# Fitting a minibinder to a partly hydrophobic, highly charged surface

This site asks a binder to cover a small patch of nonpolar side chains while accommodating the arginines, lysines and glutamates around it. Shielding the patch from water is favorable, but burying a neighboring charge without a partner is costly. The target is a sucrose phosphatase-like domain-containing protein from Bacillaceae, possibly just one domain of it.

Target sequence: MKKCFASTDSTKALICFDFDETYFPHACEKGQLEDLHAMELYLNRISRQHHVKIAWVTGSDCNSLAGKMERARLTYMPHFIAANLGTELYQLTAGGELKQIYDWKKHLPVQEEFNQLVEDLIHMLSLDGIALQPQTMHGQSSYKKNYYYFPNEDDLAEVMHRIRQAAAAAKVGLNVNACNPLAGDPDGAYDVDFIPLRTGKRAAVQFLANHCMVEPSQIYAFGDSGNDLEMLRYAGNGFLVANATEEAKQKHSQVCGTPYAAGIRTTLQHFFI

Starting 77-residue minibinder: DDFDLDELFPGPHNITAEINYKGHTLYIKRIPDEDTEGDDATSTFTLFDAFFDLIVSLEGYTLARLDDWIRRYVASQ

The predicted pose of the binder on its target:
Amino acid sequence: MKKCFASTDSTKALICFDFDETYFPHACEKGQLEDLHAMELYLNRISRQHHVKIAWVTGSDCNSLAGKMERARLTYMPHFIAANLGTELYQLTAGGELKQIYDWKKHLPVQEEFNQLVEDLIHMLSLDGIALQPQTMHGQSSYKKNYYYFPNEDDLAEVMHRIRQAAAAAKVGLNVNACNPLAGDPDGAYDVDFIPLRTGKRAAVQFLANHCMVEPSQIYAFGDSGNDLEMLRYAGNGFLVANATEEAKQKHSQVCGTPYAAGIRTTLQHFFI
Amino acid sequence: DDFDLDELFPGPHNITAEINYKGHTLYIKRIPDEDTEGDDATSTFTLFDAFFDLIVSLEGYTLARLDDWIRRYVASQ
């Protein structure tokens, strides 16, 4: 039985959550889940009392997301979901169904042209000595092309800089994040994901904010890693969870006092009672 | 000023309910135990106060046992 957070006729604020290791604790420890369930109650209250809309903004597809919701025993669905790194945007209907937001889908490139663009980019990187391996475990989606990079003795920062430059020159969106073994990915590797230009977490949040007529000063965003930084910077109120990566903390100064849901709730309580 | 747990929890689903009983607000999250059915079905019930602070986690409770627990708890406040 799906239940959405309370919804009102107006929207005065948008709260956007990175999902993995931010909203959803992969370990699902009893105390972590109790904190999460308390946060769900809080989010439902402020959605009603403060006209807040809730969005999940995730690299996961909807099927993975559903499995994680079951693992965490979640009660509430958000008002919006940006899945597959914001290449798919959904709104929860009054009937409890997820409906793709057509205005977002309409602006995506022709899929076959995007596929070719990514294939060409991979080939060029290979000629430049950078080998990316396609991910087969969760498959490629229509608009998120997933690869692994396995570090060697080479300078990781320089390799990542070259990947970013190649993607920019090819006009392809890029997401790079350290793999999480708890998600079934190889330890010590990096996700390298290619998405259409003008998609991604920040772009999805910007679209949702415009959709809801919410200014950046009324956007609250939470994340745990470097791939969240653009979203956090776009939001007028961007925070890292206390369990965020050290790399992210070096680049963003607003950090919750405690990990996961407890830190998120305490932080939000400064803005919404 | 009373509550009916069978109305609040009509099936063995993972849901959360609010009760207001004798001036106390309680939020109750039900996580059904696997392989139990009918009037003898058990769940883990997690209770939160009006400030969303944890009161207790009650493992292996039926709705009837939860009803009794809530009434005794409120009476002791």

All structures and binding effects here come from calculation, with no experiment behind them. Each mutant is made from the running best and compared with it, and mutations are always in the binder.

## The edges of the site

The first mutant has phenylalanine in place of Glu59, a strand 4 residue that forms a salt bridge with target Lys30. This is predicted to diminish binding sharply, and the starting design stays the running best. The model finds no reliable placement for the mutant, perhaps because a large nonpolar ring suits this charged spot poorly.

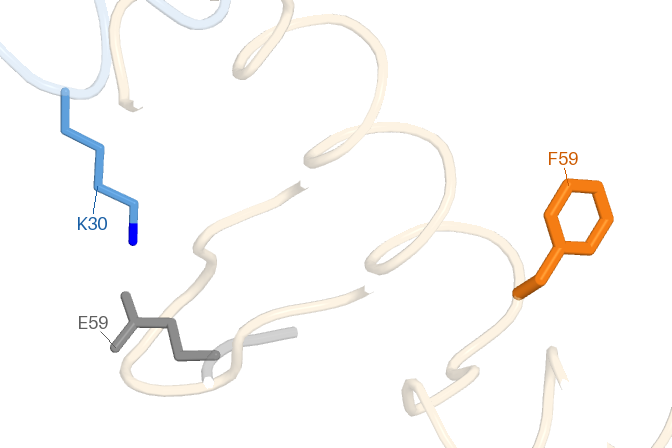
Phenylalanine in place of Glu59, laid onto the earlier pose, with the old side chain gray, the new one orange and target Lys30 blue. Only one of the repeated predictions is pictured each time, with dashes for its possible hydrogen bonds; the text goes by what most predictions agree on, which may be fewer bonds.

Next comes aspartate in place of His13, a loop residue with no steady target contact. The modelled interface improves, and this becomes the running best. Asp13 only grazes target Met1, but binder Ile15 now rests on target Thr75, binder Phe52 meets target Arg265, and the backbone of binder Phe51 hydrogen-bonds to target Gln269. Binder Thr16 loses its hydrogen bonds to target Lys3 and Thr75, and binder Tyr27 eases off target Leu41. The benefit may therefore come from a shift in how the binder sits.

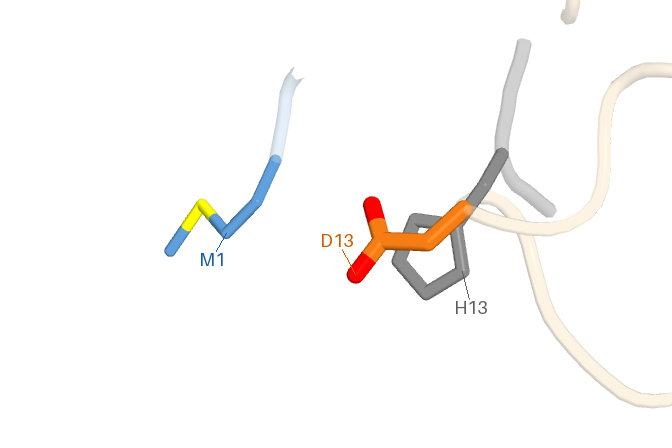
Aspartate in place of His13 near target Met1, with the old binder laid onto the new pose.

## The nonpolar patch

Aspartate in place of Phe52 changes a loop residue that lies against target Leu41, Tyr42, Arg45 and Arg265, with a backbone hydrogen bond to the last. This mutant is far less likely to bind, by the model, and is dropped. No convincing complex emerges. Despite the nearby arginines, a small carboxylate probably cannot replace a ring that covers nonpolar surface.

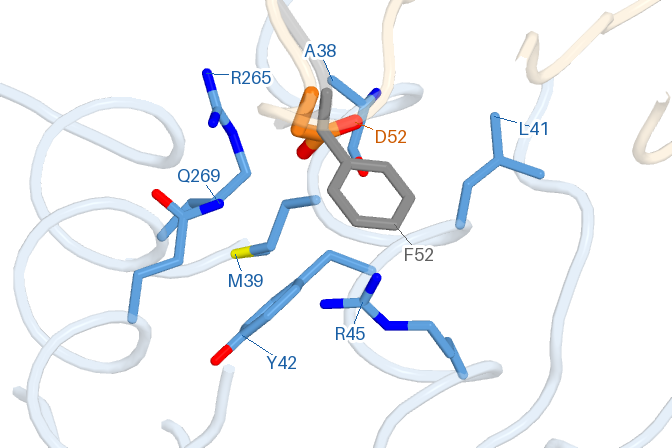
Aspartate in place of Phe52, overlaid on the earlier pose beside target Leu41, Tyr42, Arg45 and Arg265.

On strand 3, leucine in place of Phe48 replaces a ring that covers target His37, Ala38 and Leu41. The modelled interface deteriorates badly, so Phe48 stays. The mutant's placement is uncertain. Since leucine is also hydrophobic, the ring's reach or flat face seems to matter.

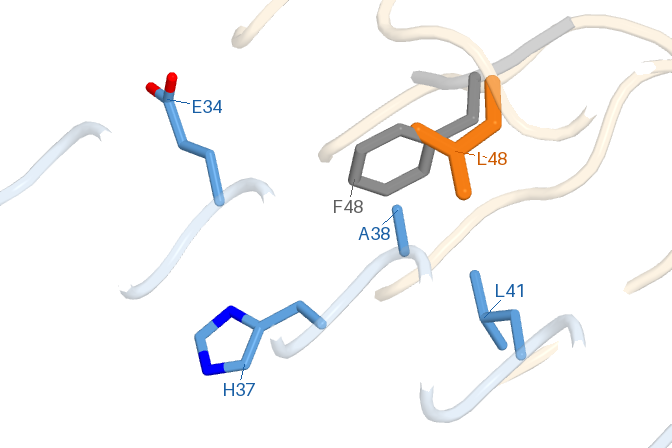
Leucine in place of Phe48, with target Glu34, His37, Ala38 and Leu41.

A double mutant alters both of these contacts around target Leu41, with serine in place of Phe48 and isoleucine in place of Phe52. It is predicted to diminish binding greatly and is set aside. The model cannot settle on a bound arrangement, plausibly because too much aromatic surface is gone, though the two effects cannot be separated here.

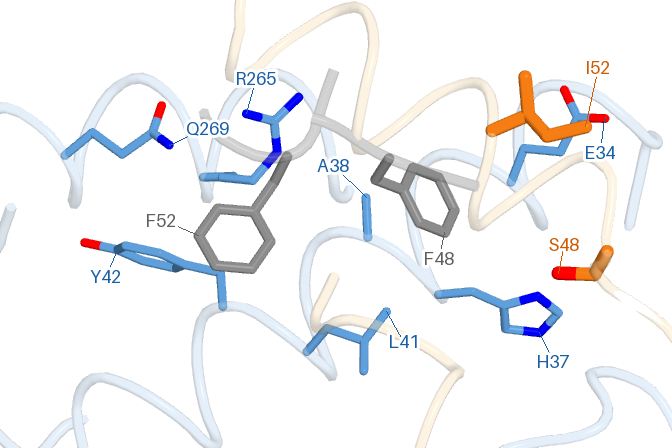
Serine in place of Phe48 and isoleucine in place of Phe52, overlaid on the earlier pose near target His37, Ala38, Leu41 and Tyr42.

## Strands 1 and 2

Tyrosine in place of Glu18 changes a strand 1 residue that only brushes target Arg48. By the model, binding becomes much less likely, and the running best is unchanged. There is no dependable pose to inspect. Losing a negative charge near arginine may contribute, but so light a contact does not explain so large an effect.

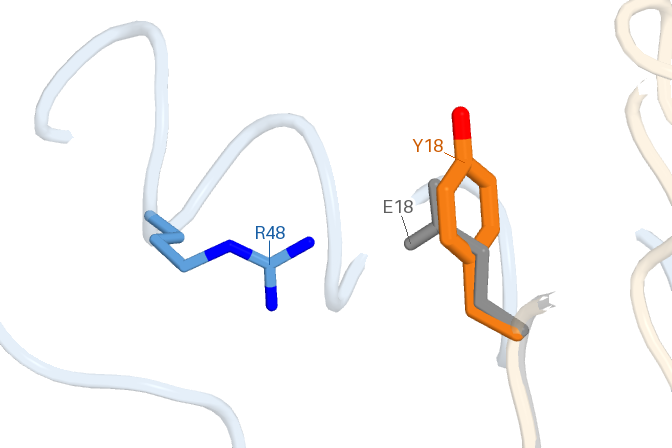
Tyrosine in place of Glu18, superimposed on the earlier pose beside target Arg48.

Another mutant combines arginine in place of Glu18, near target Arg48, with phenylalanine in place of Tyr27, a strand 2 residue lightly touching target Leu41 and Arg45. The modelled interface deteriorates severely, and neither mutation is kept. The binder's position is unresolved. Repulsion between arginines and loss of the tyrosine hydroxyl are both possible causes.

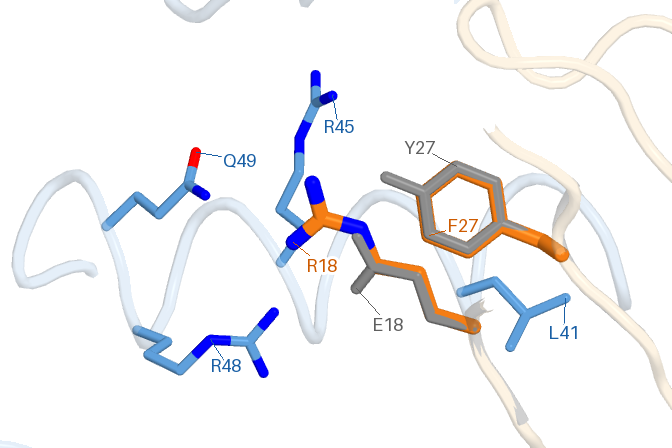
Arginine in place of Glu18 and phenylalanine in place of Tyr27, laid onto the earlier pose with target Leu41, Arg45 and Arg48.

Leucine in place of Glu18 is then paired with glutamate in place of Lys29. Besides the acid near target Arg48, this replaces a strand 2 lysine that leans on target His37 and hydrogen-bonds to target Thr75 and the backbone of target Arg73. The pair is predicted to diminish binding steeply and is discarded. No trustworthy pose results. Glutamate cannot donate lysine's hydrogen bonds, although losing Glu18 could also account for the decline.

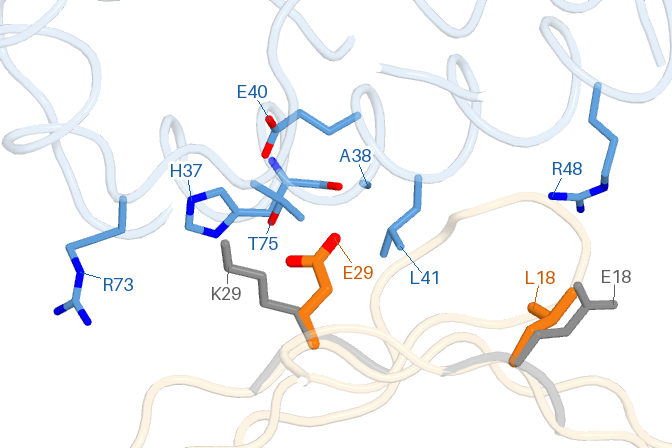
Leucine in place of Glu18 and glutamate in place of Lys29, laid onto the earlier pose with target His37, Glu40, Arg48, Arg73 and Thr75.

## The loop after strand 3 and the neighboring strands

Asparagine in place of Asp53 neutralizes a loop residue that forms a salt bridge with target Arg265. This is predicted to boost binding, and it joins Asp13 in the running best. Asn53 makes only slight contact with that arginine, while binder Tyr27 and the backbone of binder Ala50 regain hydrogen bonds to target Arg45. Giving up the salt bridge may let the loop settle more favorably.

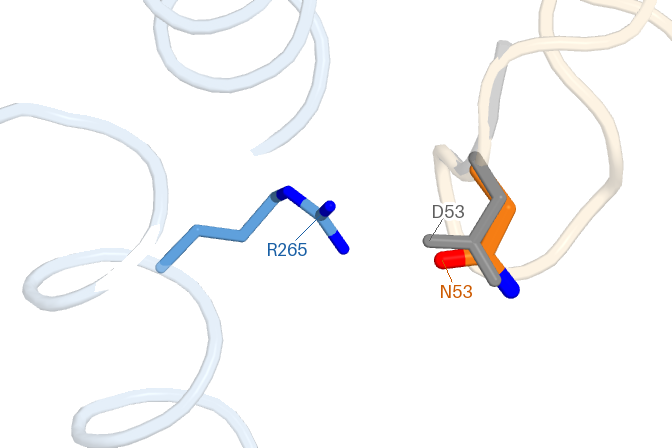
Asparagine in place of Asp53, beside target Arg265.

The next mutant carries alanine in place of Lys29 and asparagine in place of Thr46. The lysine contacts target His37, Arg73 and Thr75, while the threonine, on strand 3, skims target Glu34. The modelled interface deteriorates greatly, and both mutations are dropped. Asn46 lies against Glu34 and hydrogen-bonds to it, but Ala29 keeps only the His37 contact, and binder Phe48 leaves target Leu41. Losing lysine's hydrogen bonds is a plausible cause, though this pair does not isolate it.

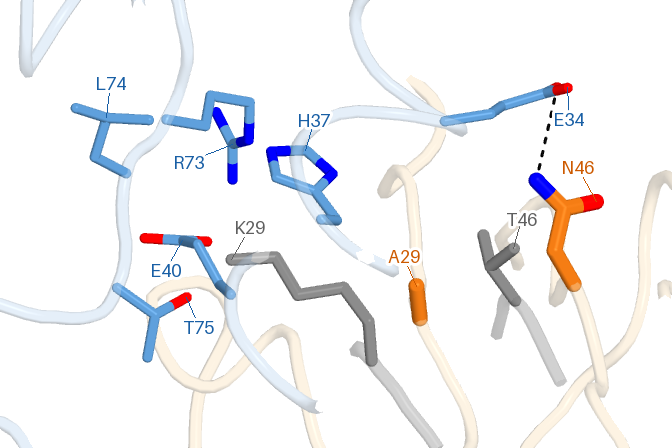
Alanine in place of Lys29 and asparagine in place of Thr46, with target Glu34, His37, Arg73 and Thr75.

Tryptophan in place of Phe52 enlarges the ring that sits among target Leu41, Tyr42, Arg45 and Arg265. The model makes this mutant far less likely to bind, so phenylalanine remains. It cannot be placed with confidence, suggesting that the bulkier indole does not fit the space.

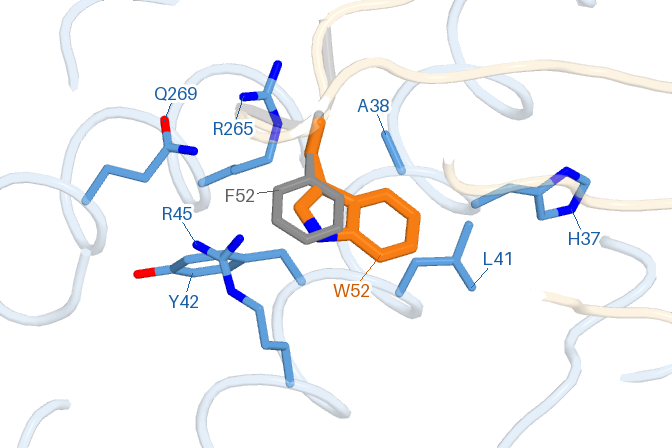
Tryptophan in place of Phe52, superimposed on the earlier pose among target Leu41, Tyr42, Arg45 and Arg265.

Valine in place of Ala50, whose backbone hydrogen-bonds to target Arg45, comes with aspartate in place of Glu59, the partner of target Lys30. Predicted binding is about the same, and the running best stands. Val50 preserves the backbone bond, while the shorter Asp59 scarcely reaches the lysine. Unless the two effects offset each other, position 59 may need an acidic or polar group more than a close salt bridge.

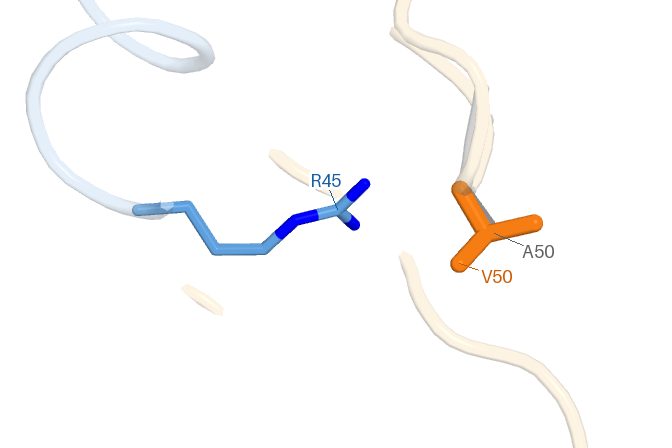
Valine in place of Ala50, beside target Arg45.

Two loop mutations follow: leucine in place of Ile15, which rests on target Thr75, and glutamate in place of Ala50, with its backbone bond to target Arg45. The modelled interface improves, and both enter the running best. Both contacts persist. In addition, binder Thr16 meets target Tyr76, binder Tyr27 returns to target Leu41, and binder Lys29 forms a salt bridge with target Glu40. A reshaped loop or an added acid near the target's arginines could help, but neither mutation can be credited alone.

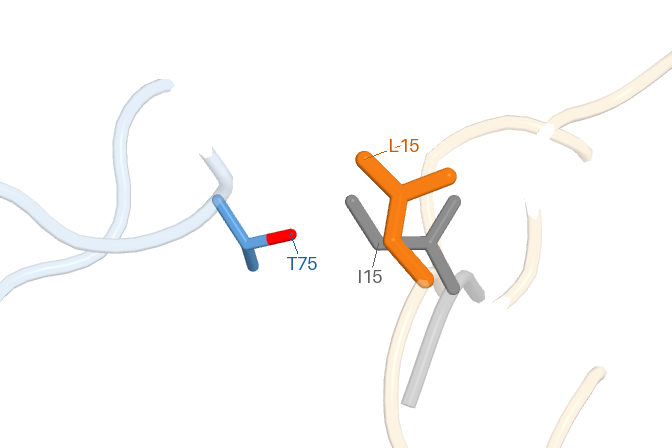
Leucine in place of Ile15, beside target Thr75.

## Around target Leu41

Tryptophan in place of Tyr27 replaces a side chain that touches target Leu41 and hydrogen-bonds to target Arg45. The mutant is about as likely to bind, by the model, and Tyr27 is retained. Trp27 lies against both target residues, but binder Glu50 loses its backbone bond to Arg45, and binder Glu18 loses the salt bridge to target Arg48 that the running best now has. The broader ring may roughly compensate for these polar losses.

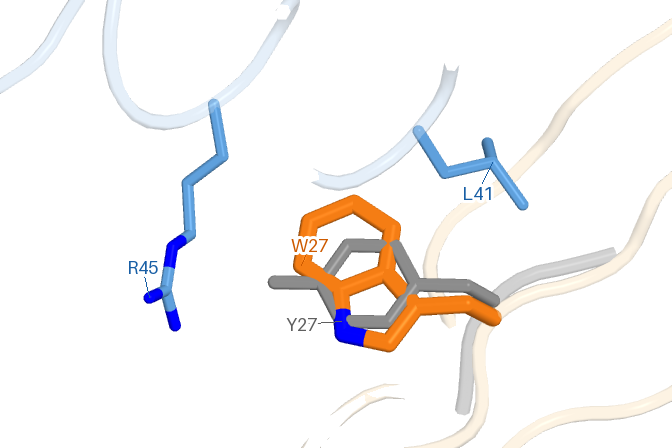
Tryptophan in place of Tyr27, with target Leu41 and Arg45.

Isoleucine in place of Phe52 now appears alone, replacing the ring against target Leu41, Tyr42, Arg45 and Arg265. It is predicted to diminish binding and is not kept. Ile52 holds all those contacts and adds target Ala38. Farther away, binder Leu15 leaves target Thr75, and binder Thr16 trades contacts with target Leu41 and Tyr76 for a hydrogen bond to target Lys3. A branched hydrophobe apparently can occupy this spot, but seats the binder less well.

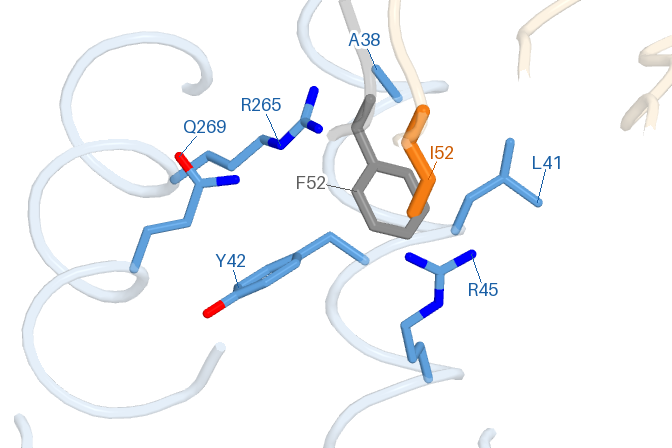
Isoleucine in place of Phe52, among target Ala38, Leu41, Tyr42, Arg45 and Arg265.

Valine in place of Ile28 shortens a strand 2 residue in marginal contact with target Leu41. The modelled interface is essentially unchanged, and Ile28 stays. Valine's contact is just as faint, so the missing carbon probably contributes little.

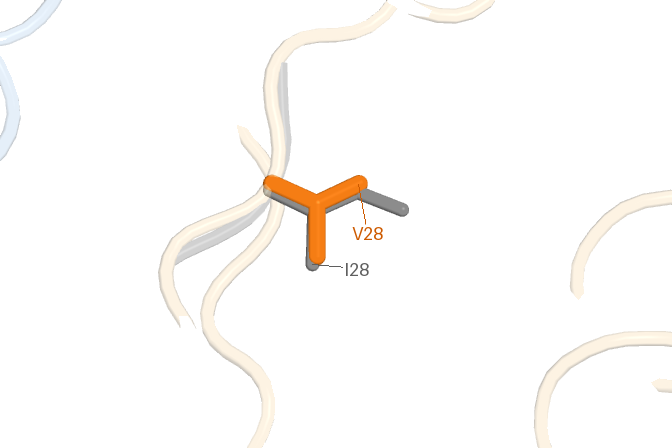
Valine in place of Ile28, with no target residue close enough to be drawn.

## What this target wants from a binder

The best design overall carries Asp13, Leu15, Glu50 and Asn53, and is far more likely to bind than the starting design, by the model. Its interface is predicted with confidence.

Final sequence: DDFDLDELFPGPDNLTAEINYKGHTLYIKRIPDEDTEGDDATSTFTLFDEFFNLIVSLEGYTLARLDDWIRRYVASQ

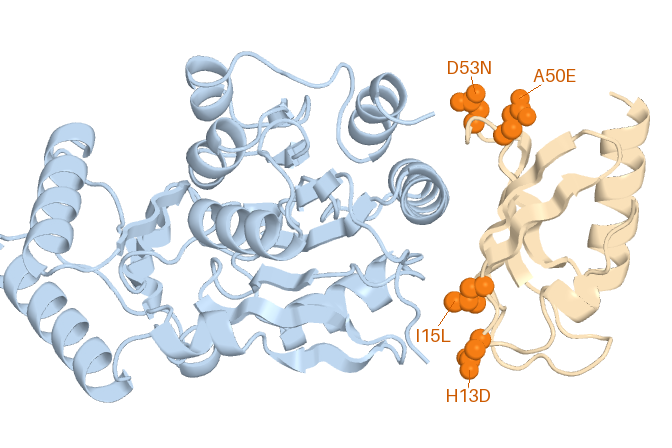
The whole final complex, with the target pale blue, the binder pale orange and side chains that differ from the start as orange spheres.

The predictions favor phenylalanine at binder positions 48 and 52, covering the helical surface around target Leu41. Shape appears to matter along with hydrophobicity, since leucine at 48 and aspartate, tryptophan or isoleucine at 52 all fare worse.

Around that core, they favor binder Glu18 facing target Arg48, an acid at binder position 59 near target Lys30, and tyrosine or tryptophan at binder position 27. Binder Lys29 links target Glu40, Arg73 and Thr75 and looks worth keeping, although it is only changed in double mutants. The backbone of binder residues 50 to 52 supplies hydrogen bonds to target Arg45, Arg265 and Gln269, and neutral asparagine is preferred to aspartate next door at 53.

The predictions argue against resizing the two central rings, putting aromatics in place of the acids at 18 and 59, or assuming that every salt bridge helps.